Q: The target is the flagellar biosynthesis repressor FlbT from Acetobacteraceae, in a sequence that may be one domain of the protein. The binder is a nanobody of 119 residues, and each chain is numbered sequentially as shown.

Target, FlbT: MAGLGIRLDANDRMIINGAGIHFLTSAQIRLTNQARFLFGRQLLPPEQANTPARRIYYALQTAYVGTSEERTSALSEARYYIEIFSKETTSETARELLSSALASAEQEDLYTALKLARRIIRHEDAVLGAAKKDLGV

Binder, starting design: QVKLEESGGGLVQAGRSLRLSCAASEHLLNLPLMGWFRQAPGKERESVAVIEAGGGSISYADSVKGRFTISRDNAKKTLYLQMNSLKPEDTAVYYCAAFSVAKNSKFSWGQGTQVTVSS

Structure prediction before any mutation:
């Protein structure tokens, strides 16, 4: 198995199997076996987990790349935020994405859940962007 | 539906200060865009200060920069506007507004609080 090559820039971060890595210089690495990891722009900093969709993403991120001790609590948080968002949203498309993300997470397909949560973040950003434009800011 | 209630308005002499409060019916983390707006008699409603989720994206109208400060207290579910060095042209009804992506694509507005600045 040739593995997965990843290019990282200086100051990029990666989390792999609960370990945080900060790249002081650029690097090329190869993962030679399976691992749960996120890097670079895939990682949401905790201080940016400050919107409904981002709280969901951050909880799923923690469940995926965090320690095994963190996983159960992180999944419970993700379920809680998904259920609140689903109950309150008027968007059928958002509700379907949220339902699919939760189902994927409960089947331990957390990478798929993260991709679905990213789509909800994009929707959230578009709505917020339009709202800001309507206000002239 | 988010309920917003403003308070802290009143009559004040030019050069003095007021602090407006806006109590929200839900956690501010669910309101990623909040702001203060004002409407003077015979004029259109205008943005005064807007704060975004992310802990620091704040914009101010040019006419209030350096004098007004917007802030949030998540524990109290309250948005604030500290208004210093008040001028007669700041006289207006001040409205709190909030936007929830989850609930709807419309802003919720308070009923407004009158601020009157005398010479």
């Amino acid at each position: 198995m040739a593995g997965l090559g990843i290019r990282l820039d200086a100051n990029d971060r990666m989390i792999i199997n609960g370990a945080g890595i900060h790249f002081l210089t650029s690097a090329q690495i190869r993962l030679t076996n399976q691992a749960r990891f996120l890097f670079g722009r895939q990682l949401l900093p905790p201080e940016q987990a400050n919107t409904p969709a981002r709280r969901i993403y951050y909880a799923l991120q923690t469940a995926y790349v965090g320690t095994s001790e963190e996983r159960t609590s992180a999944l419970s948080e993700a379920r809680y935020y998904i259920e609140i968002f689903s109950k309150e949203t008027t968007s059928e498309t958002a509700r379907e994405l949220l339902s699919s993300a939760l189902a994927s997470a409960e089947q331990e397909d957390l990478y798929t859940a993260l991709k679905l949560a990213r789509r909800i973040i994009r929707h959230e950003d578009a709505v917020l962007g339009a709202a800001k434009k309507d206000l002239g800011v | 539906q988010v309920k917003l209630e403003e308070s802290g308005g009143g009559l004040v002499q030019a050069g003095r200060s007021l602090r407006l409060s806006c109590a929200a019916s839900e956690h501010l983390l669910n309101l990623p865009l909040m702001g203060w707006f004002r409407q003077a008699p015979g004029k259109e409603r205008e943005s005064v200060a807007v704060i975004e989720a992310g802990g620091g994206s704040i914009s101010y109208a040019d006419s209030v920069k350096g004098r007004f400060t917007i802030s949030r207290d998540n524990a109290k579910k309250t948005l604030y506007l500290q208004m210093n060095s008040l001028k007669p042209e700041d006289t207006a009804v001040y409205y709190c507004a909030a936007f929830s992506v989850a609930k709807n694509s419309k802003f919720s507005w308070g009923q407004g609080t009158q601020v009157t600045v005398s010479s």

How does the starting design sit on the target?

A: That can't be said with confidence. The model gives no pose for it that can be trusted, so no residue of the starting design can be assigned a partner on FlbT. Nothing here rests on a binding measurement: the structures and the outcomes alike are computed. Each round changes the working design, meaning the best one so far, and only a round that improves on it replaces it.

Q: The first round is G54D+S59Y, two substitutions in CDR2. What do they change?

A: G54 has no side chain and S59 a small polar one, but their contacts can't be read. D54 adds a negative charge, and Y59 a large aromatic ring. The calculation rates the pair about level with the starting design, which stays the working design. The new pose is no more reliable, so the contacts can't say whether the two changes do nothing or offset each other.

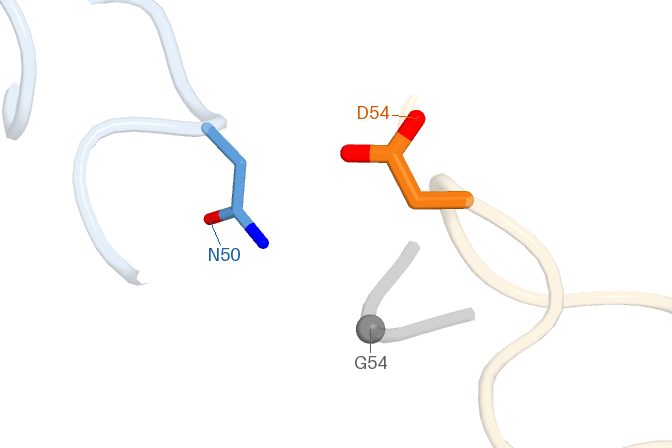
Close-up of G54D with target residue N50; the old side chain is gray, the new one orange and the target blue, with the old binder laid onto the new pose. These views use one predicted model apiece and draw its polar contacts as dashes; the description keeps to bonds found in a majority of the models.

Q: Next is L29K+F99Y, made on the starting design. L29 is in CDR1 and F99 in CDR3. What happens?

A: Both old residues are greasy, though their partners are unknown. K29 brings a positive charge, and Y99 keeps the ring but adds a polar hydroxyl. The modelled interaction gets weaker, and the working design is unchanged. Both substitutions add polarity, which may be unwelcome if these positions face a greasy surface, but without a dependable pose that is only a possibility.

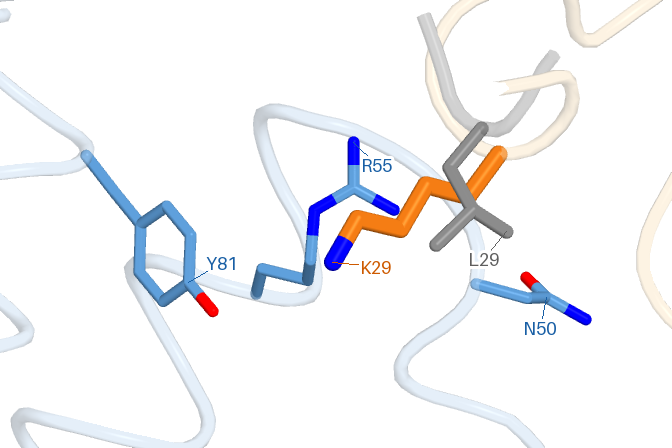
Close-up of L29K with target residues N50, R55 and Y81.

Q: The following round is P32I+L33P, neighbors in CDR1. How does it fare?

A: It moves the proline one position along: rigid P32 becomes a flexible, greasy isoleucine, and greasy L33 becomes the proline. The calculation disfavors the pair, so the working design stays as it is. Proline restricts the backbone, so shifting it may reshape the loop. No contacts are available to test that, before or after.

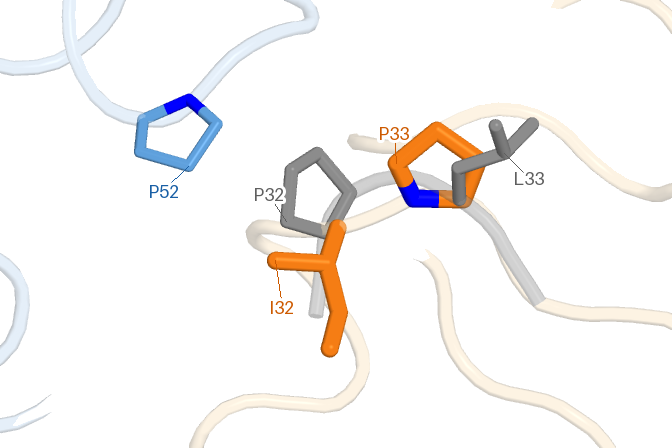
Close-up of P32I and L33P with target residue P52, the old binder laid onto the new pose.

Q: Now L29W+S59T, in CDR1 and CDR2. What does the model make of it?

A: W29 is greasy like the leucine but far bulkier, while T59 adds just one methyl group to the serine. The predicted binding is weaker, and the starting design is kept. Size at position 29 could be the difficulty, but the two changes come together and neither has a trustworthy contact.

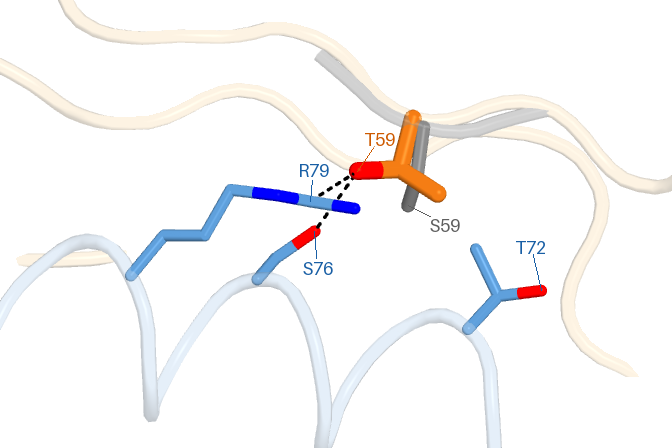
Close-up of S59T with target residues T72, S76 and R79, the old binder laid onto the new pose.

Q: The next round is E26H+V101Q, in CDR1 and CDR3. What is the effect?

A: H26 removes a negative charge, and Q101 puts a longer, polar side chain where a compact greasy one was. The modelled interaction weakens, and the working design does not change. Losing a greasy side chain from CDR3 is one plausible cause; the loss of charge at 26 is another. The uncertain pose can't decide between them.

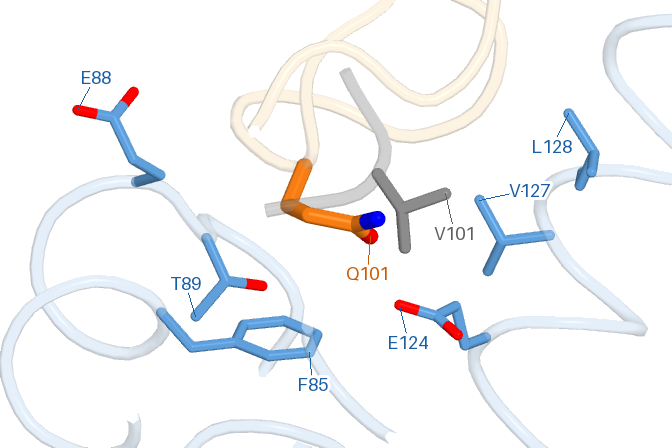
Close-up of V101Q with target residues F85, E88, T89, E124, V127 and L128.

Q: Then comes V50M+K103M, in CDR2 and CDR3. Does methionine suit these positions?

A: At 50 it swaps a short, branched side chain for a long, flexible one. At 103 it swaps a positive charge for a greasy chain. The pair is disfavored by the calculation, and the starting design carries on. The contacts remain unreadable, so the result can't be assigned to either methionine.

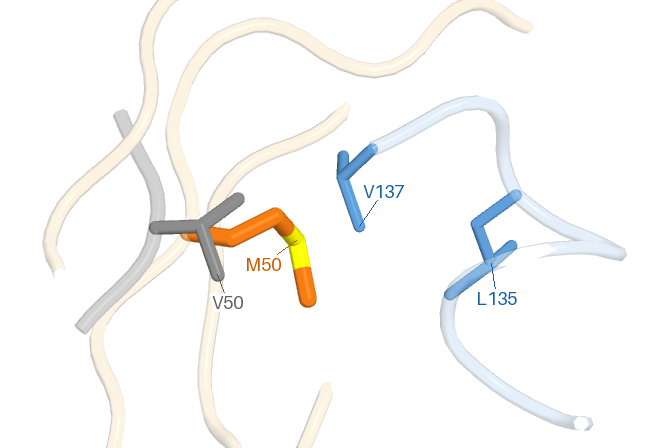
Close-up of V50M with target residues L135 and V137.

Q: The next round is L29F+E52D, in CDR1 and CDR2. What follows?

A: F29 is an aromatic ring in place of leucine, and D52 keeps the negative charge of E52 on a shorter side chain. Predicted binding weakens again, leaving the working design as it was. Since D52 preserves the charge, the ring at 29 is the larger chemical change, but that doesn't prove it responsible.

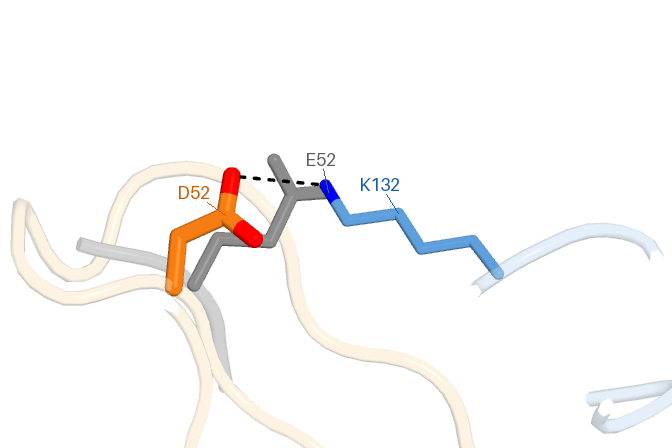
Close-up of E52D with target residue K132.

Q: Now L29I+F107P, still on the starting design, in CDR1 and CDR3. What do these do?

A: I29 stays greasy and of the same size but is branched nearer the backbone. P107 replaces a large ring with a small, rigid side chain. The modelled interaction gets much stronger, and this pair becomes the working design. The pose can now be read: I29 lies against the target's N50, T51 and R55, and P107 against its L135. A compact greasy residue may fit each place well, though the two substitutions are never tested apart.

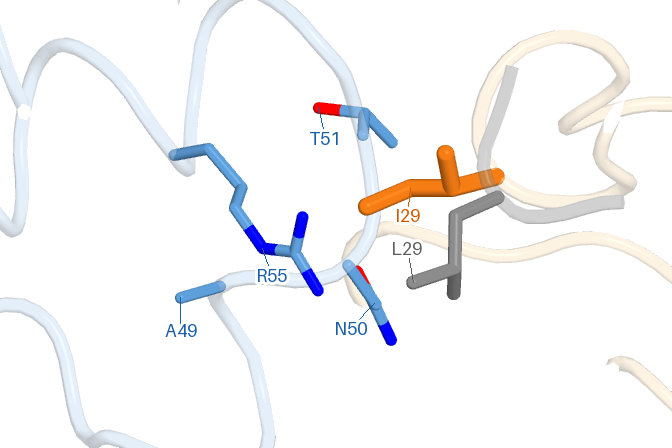
Close-up of L29I with target residues A49, N50, T51 and R55.

Q: On that new working design comes E52D+A102V. E52, in CDR2, rests against the target's K132 and forms a salt bridge with it. A102, in CDR3, touches F85, and its backbone hydrogen-bonds to T89 and to the backbone of T90. What changes?

A: The calculation favors the pair, which is carried forward. D52 keeps the salt bridge, though its shorter chain no longer packs against K132. V102 keeps both backbone bonds and now reaches P52 and E88 as well as F85. The extra greasy surface at 102 is a likely contributor, but D52 arrives with it, so the credit can't be divided.

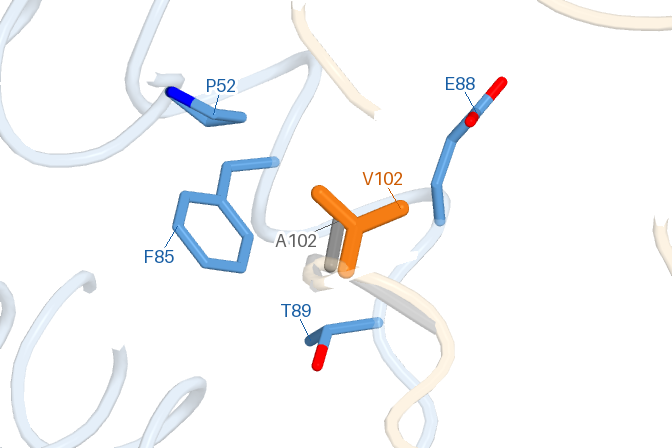
Close-up of A102V with target residues P52, F85, E88 and T89.

Q: Next is I29T+D52E. I29 covers N50, T51 and R55, and D52 holds the salt bridge to K132. How does this round turn out?

A: The modelled interaction gets weaker, so I29 and D52 remain. The listed contacts hardly explain it: T29 touches the same three residues, and E52 still pairs with K132. Threonine is more polar than isoleucine, which may make its packing less favorable, but the return to glutamate could matter too.

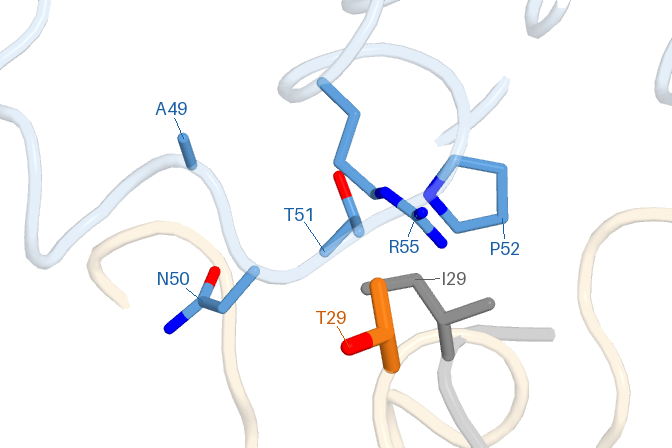
Close-up of I29T with target residues A49, N50, T51, P52 and R55.

Q: Now G54A+K106A. G54, in CDR2, makes only slight contact with the target's N50, T51, R54 and L128, and K106, in CDR3, lightly meets D134. What does alanine do?

A: Predicted binding improves, and both alanines join the working design. A54 has the same light contacts as the glycine, while A106 has no lasting contact at all. The contacts therefore don't explain the gain. What can be said is that giving up a positive charge beside D134 does not prevent an overall improvement.

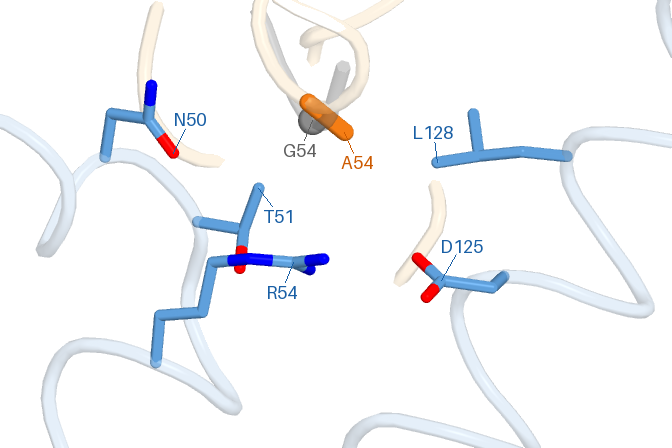
Close-up of G54A with target residues N50, T51, R54, D125 and L128.

Q: The next round is A53S+S100N+N104G. A53, in CDR2, hydrogen-bonds to N50 through its backbone. In CDR3, S100 has no stable partner and N104 rests on V127. What is the result?

A: The trio is favored by the calculation and is carried forward. S53 keeps the backbone bond, N100 still has no stable partner, and G104 only grazes V127. Contact is lost rather than gained, so the interface doesn't show where the benefit comes from. Polar N104 may have been a poor match for greasy V127, but that remains a guess.

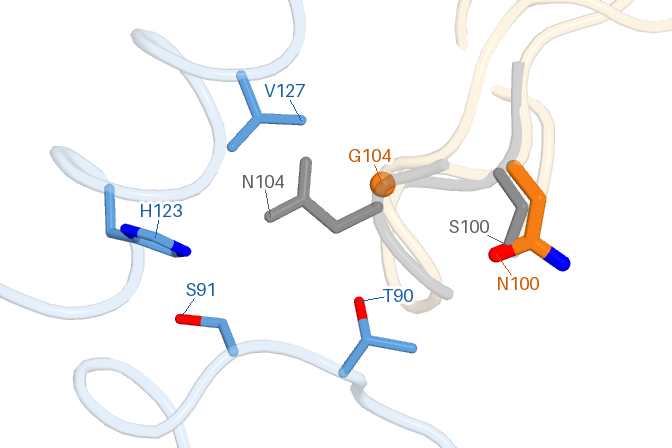
Close-up of S100N and N104G with target residues T90, S91, H123 and V127.

Q: Then I29V+F99L. I29 covers N50, T51 and R55, while F99, in CDR3, lies on V127, L128 and A131. Do smaller greasy residues serve?

A: The calculation sees almost no difference, so the working design keeps I29 and F99. V29 touches the same three residues. L99 holds L128 and A131 but lets go of V127, which V101 now covers; elsewhere, L33 loses L135. All four side chains are greasy, which probably explains why the change is tolerated.

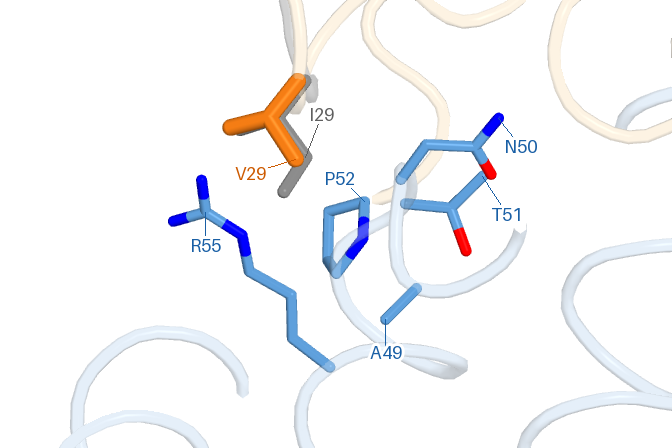
Close-up of I29V with target residues A49, N50, T51, P52 and R55.

Q: Next is S53F+A54S+A97T. S53 bonds to N50 through its backbone, A54 touches N50, T51, R54 and L128 lightly, and A97, in CDR3, grazes L135. What happens?

A: Predicted binding is about the same, and the working design stands. F53 keeps the backbone bond, and S54 keeps the light contacts. T97 settles more firmly on L135, while F37 in the framework loses V137. That gain and loss may roughly cancel.

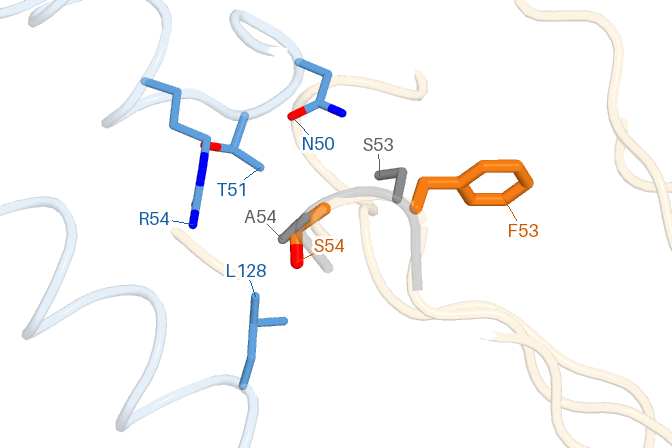
Close-up of S53F and A54S with target residues N50, T51, R54 and L128.

Q: Now P32Y+D52L+F99V. P32 lies on T51 and L128, D52 packs on K132 and pairs with its charge, and F99 covers V127, L128 and A131. What does the model show?

A: The modelled interaction gets much weaker, and the working design is kept. The whole pose shifts. Y32 has no stable contact, L52 turns to L128, V99 touches A131 and L135, and I29 loses all three of its partners. L31 picks up P52, I84 and E88 instead. L52 cannot form a salt bridge with K132, which probably contributes, but three changes and a moved pose prevent any firm assignment.

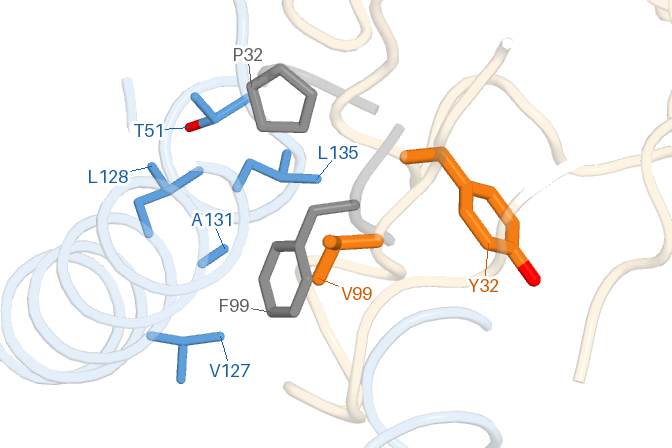
Close-up of P32Y and F99V with target residues T51, V127, L128, A131 and L135.

Q: The round after that is P32I+V50A+F99Y. P32 and F99 have the partners just described, and V50 packs against V137. What is the effect?

A: The calculation strongly disfavors it, so the working design is again unchanged. I32 still touches T51 and L128, and A50 still touches V137, though with a smaller side chain. Y99 keeps only A131. Its hydroxyl may sit poorly against this greasy patch, but the three substitutions are not separated.

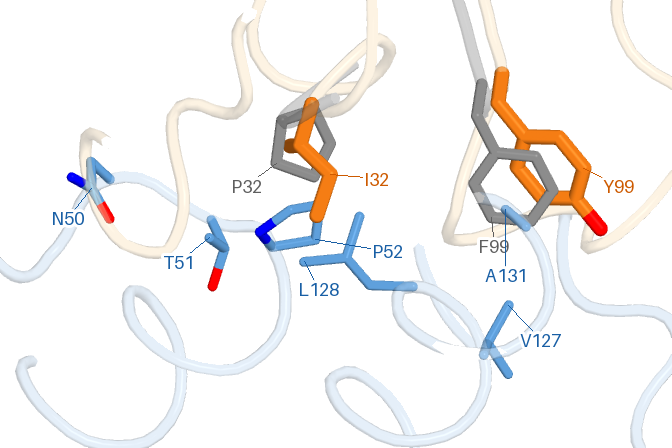
Close-up of P32I and F99Y with target residues N50, T51, P52, V127, L128 and A131.

Q: Which design is best at the end?

A: The working design that the A53S+S100N+N104G round produced. It is predicted to bind far better than the starting design, and its modelled interface is confident. It differs from the start by L29I, E52D, A53S, G54A, S100N, A102V, N104G, K106A and F107P.

Final design: QVKLEESGGGLVQAGRSLRLSCAASEHLINLPLMGWFRQAPGKERESVAVIDSAGGSISYADSVKGRFTISRDNAKKTLYLQMNSLKPEDTAVYYCAAFNVVKGSAPSWGQGTQVTVSS

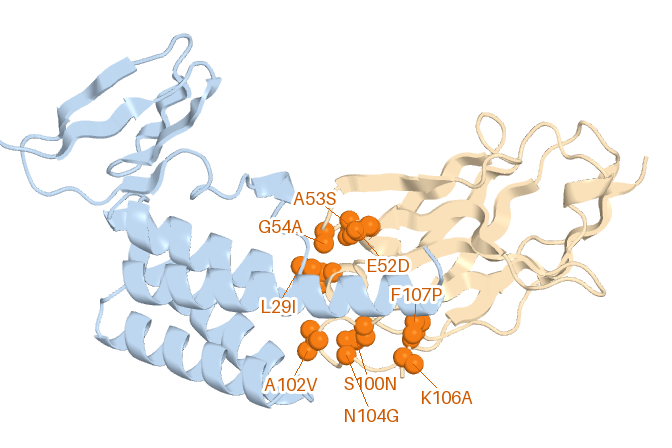
The whole final complex, with the target in pale blue, the binder in pale orange, and the side chains that differ from the start as orange spheres.

Q: What, then, does this target want from a binder?

A: The predictions favor a largely greasy surface with one well-placed negative charge. In CDR1, position 29 suits a compact, branched, greasy side chain against N50, T51 and R55: isoleucine is in the best design and valine does about as well, while lysine, tryptophan, phenylalanine and threonine all appear in weaker combinations. P32 and L33 add greasy contact with T51, L128, A131 and L135, and every round that changes them does worse, always alongside other changes.

In CDR2, position 52 should carry a negative charge for K132. Aspartate is in the best design, glutamate also forms the salt bridge, and leucine, which cannot, appears in a much weaker trio. V50 meets V137, and neither methionine nor alanine there comes with an improvement. Position 53 serves through its backbone bond to N50, so its side chain seems less critical.

In CDR3, F99 covers V127, L128 and A131. Leucine seems an acceptable substitute, whereas tyrosine and valine occur only in losing combinations. V101 and V102 supply greasy contact around P52, and the backbone at 102 and 103 bonds to T89 and T90. P107 adds a small contact with L135.

The changes to avoid first are polar groups in the greasy patches and the loss of the negative charge at 52. Because every round combines substitutions, these are preferences to test one at a time, not settled rules.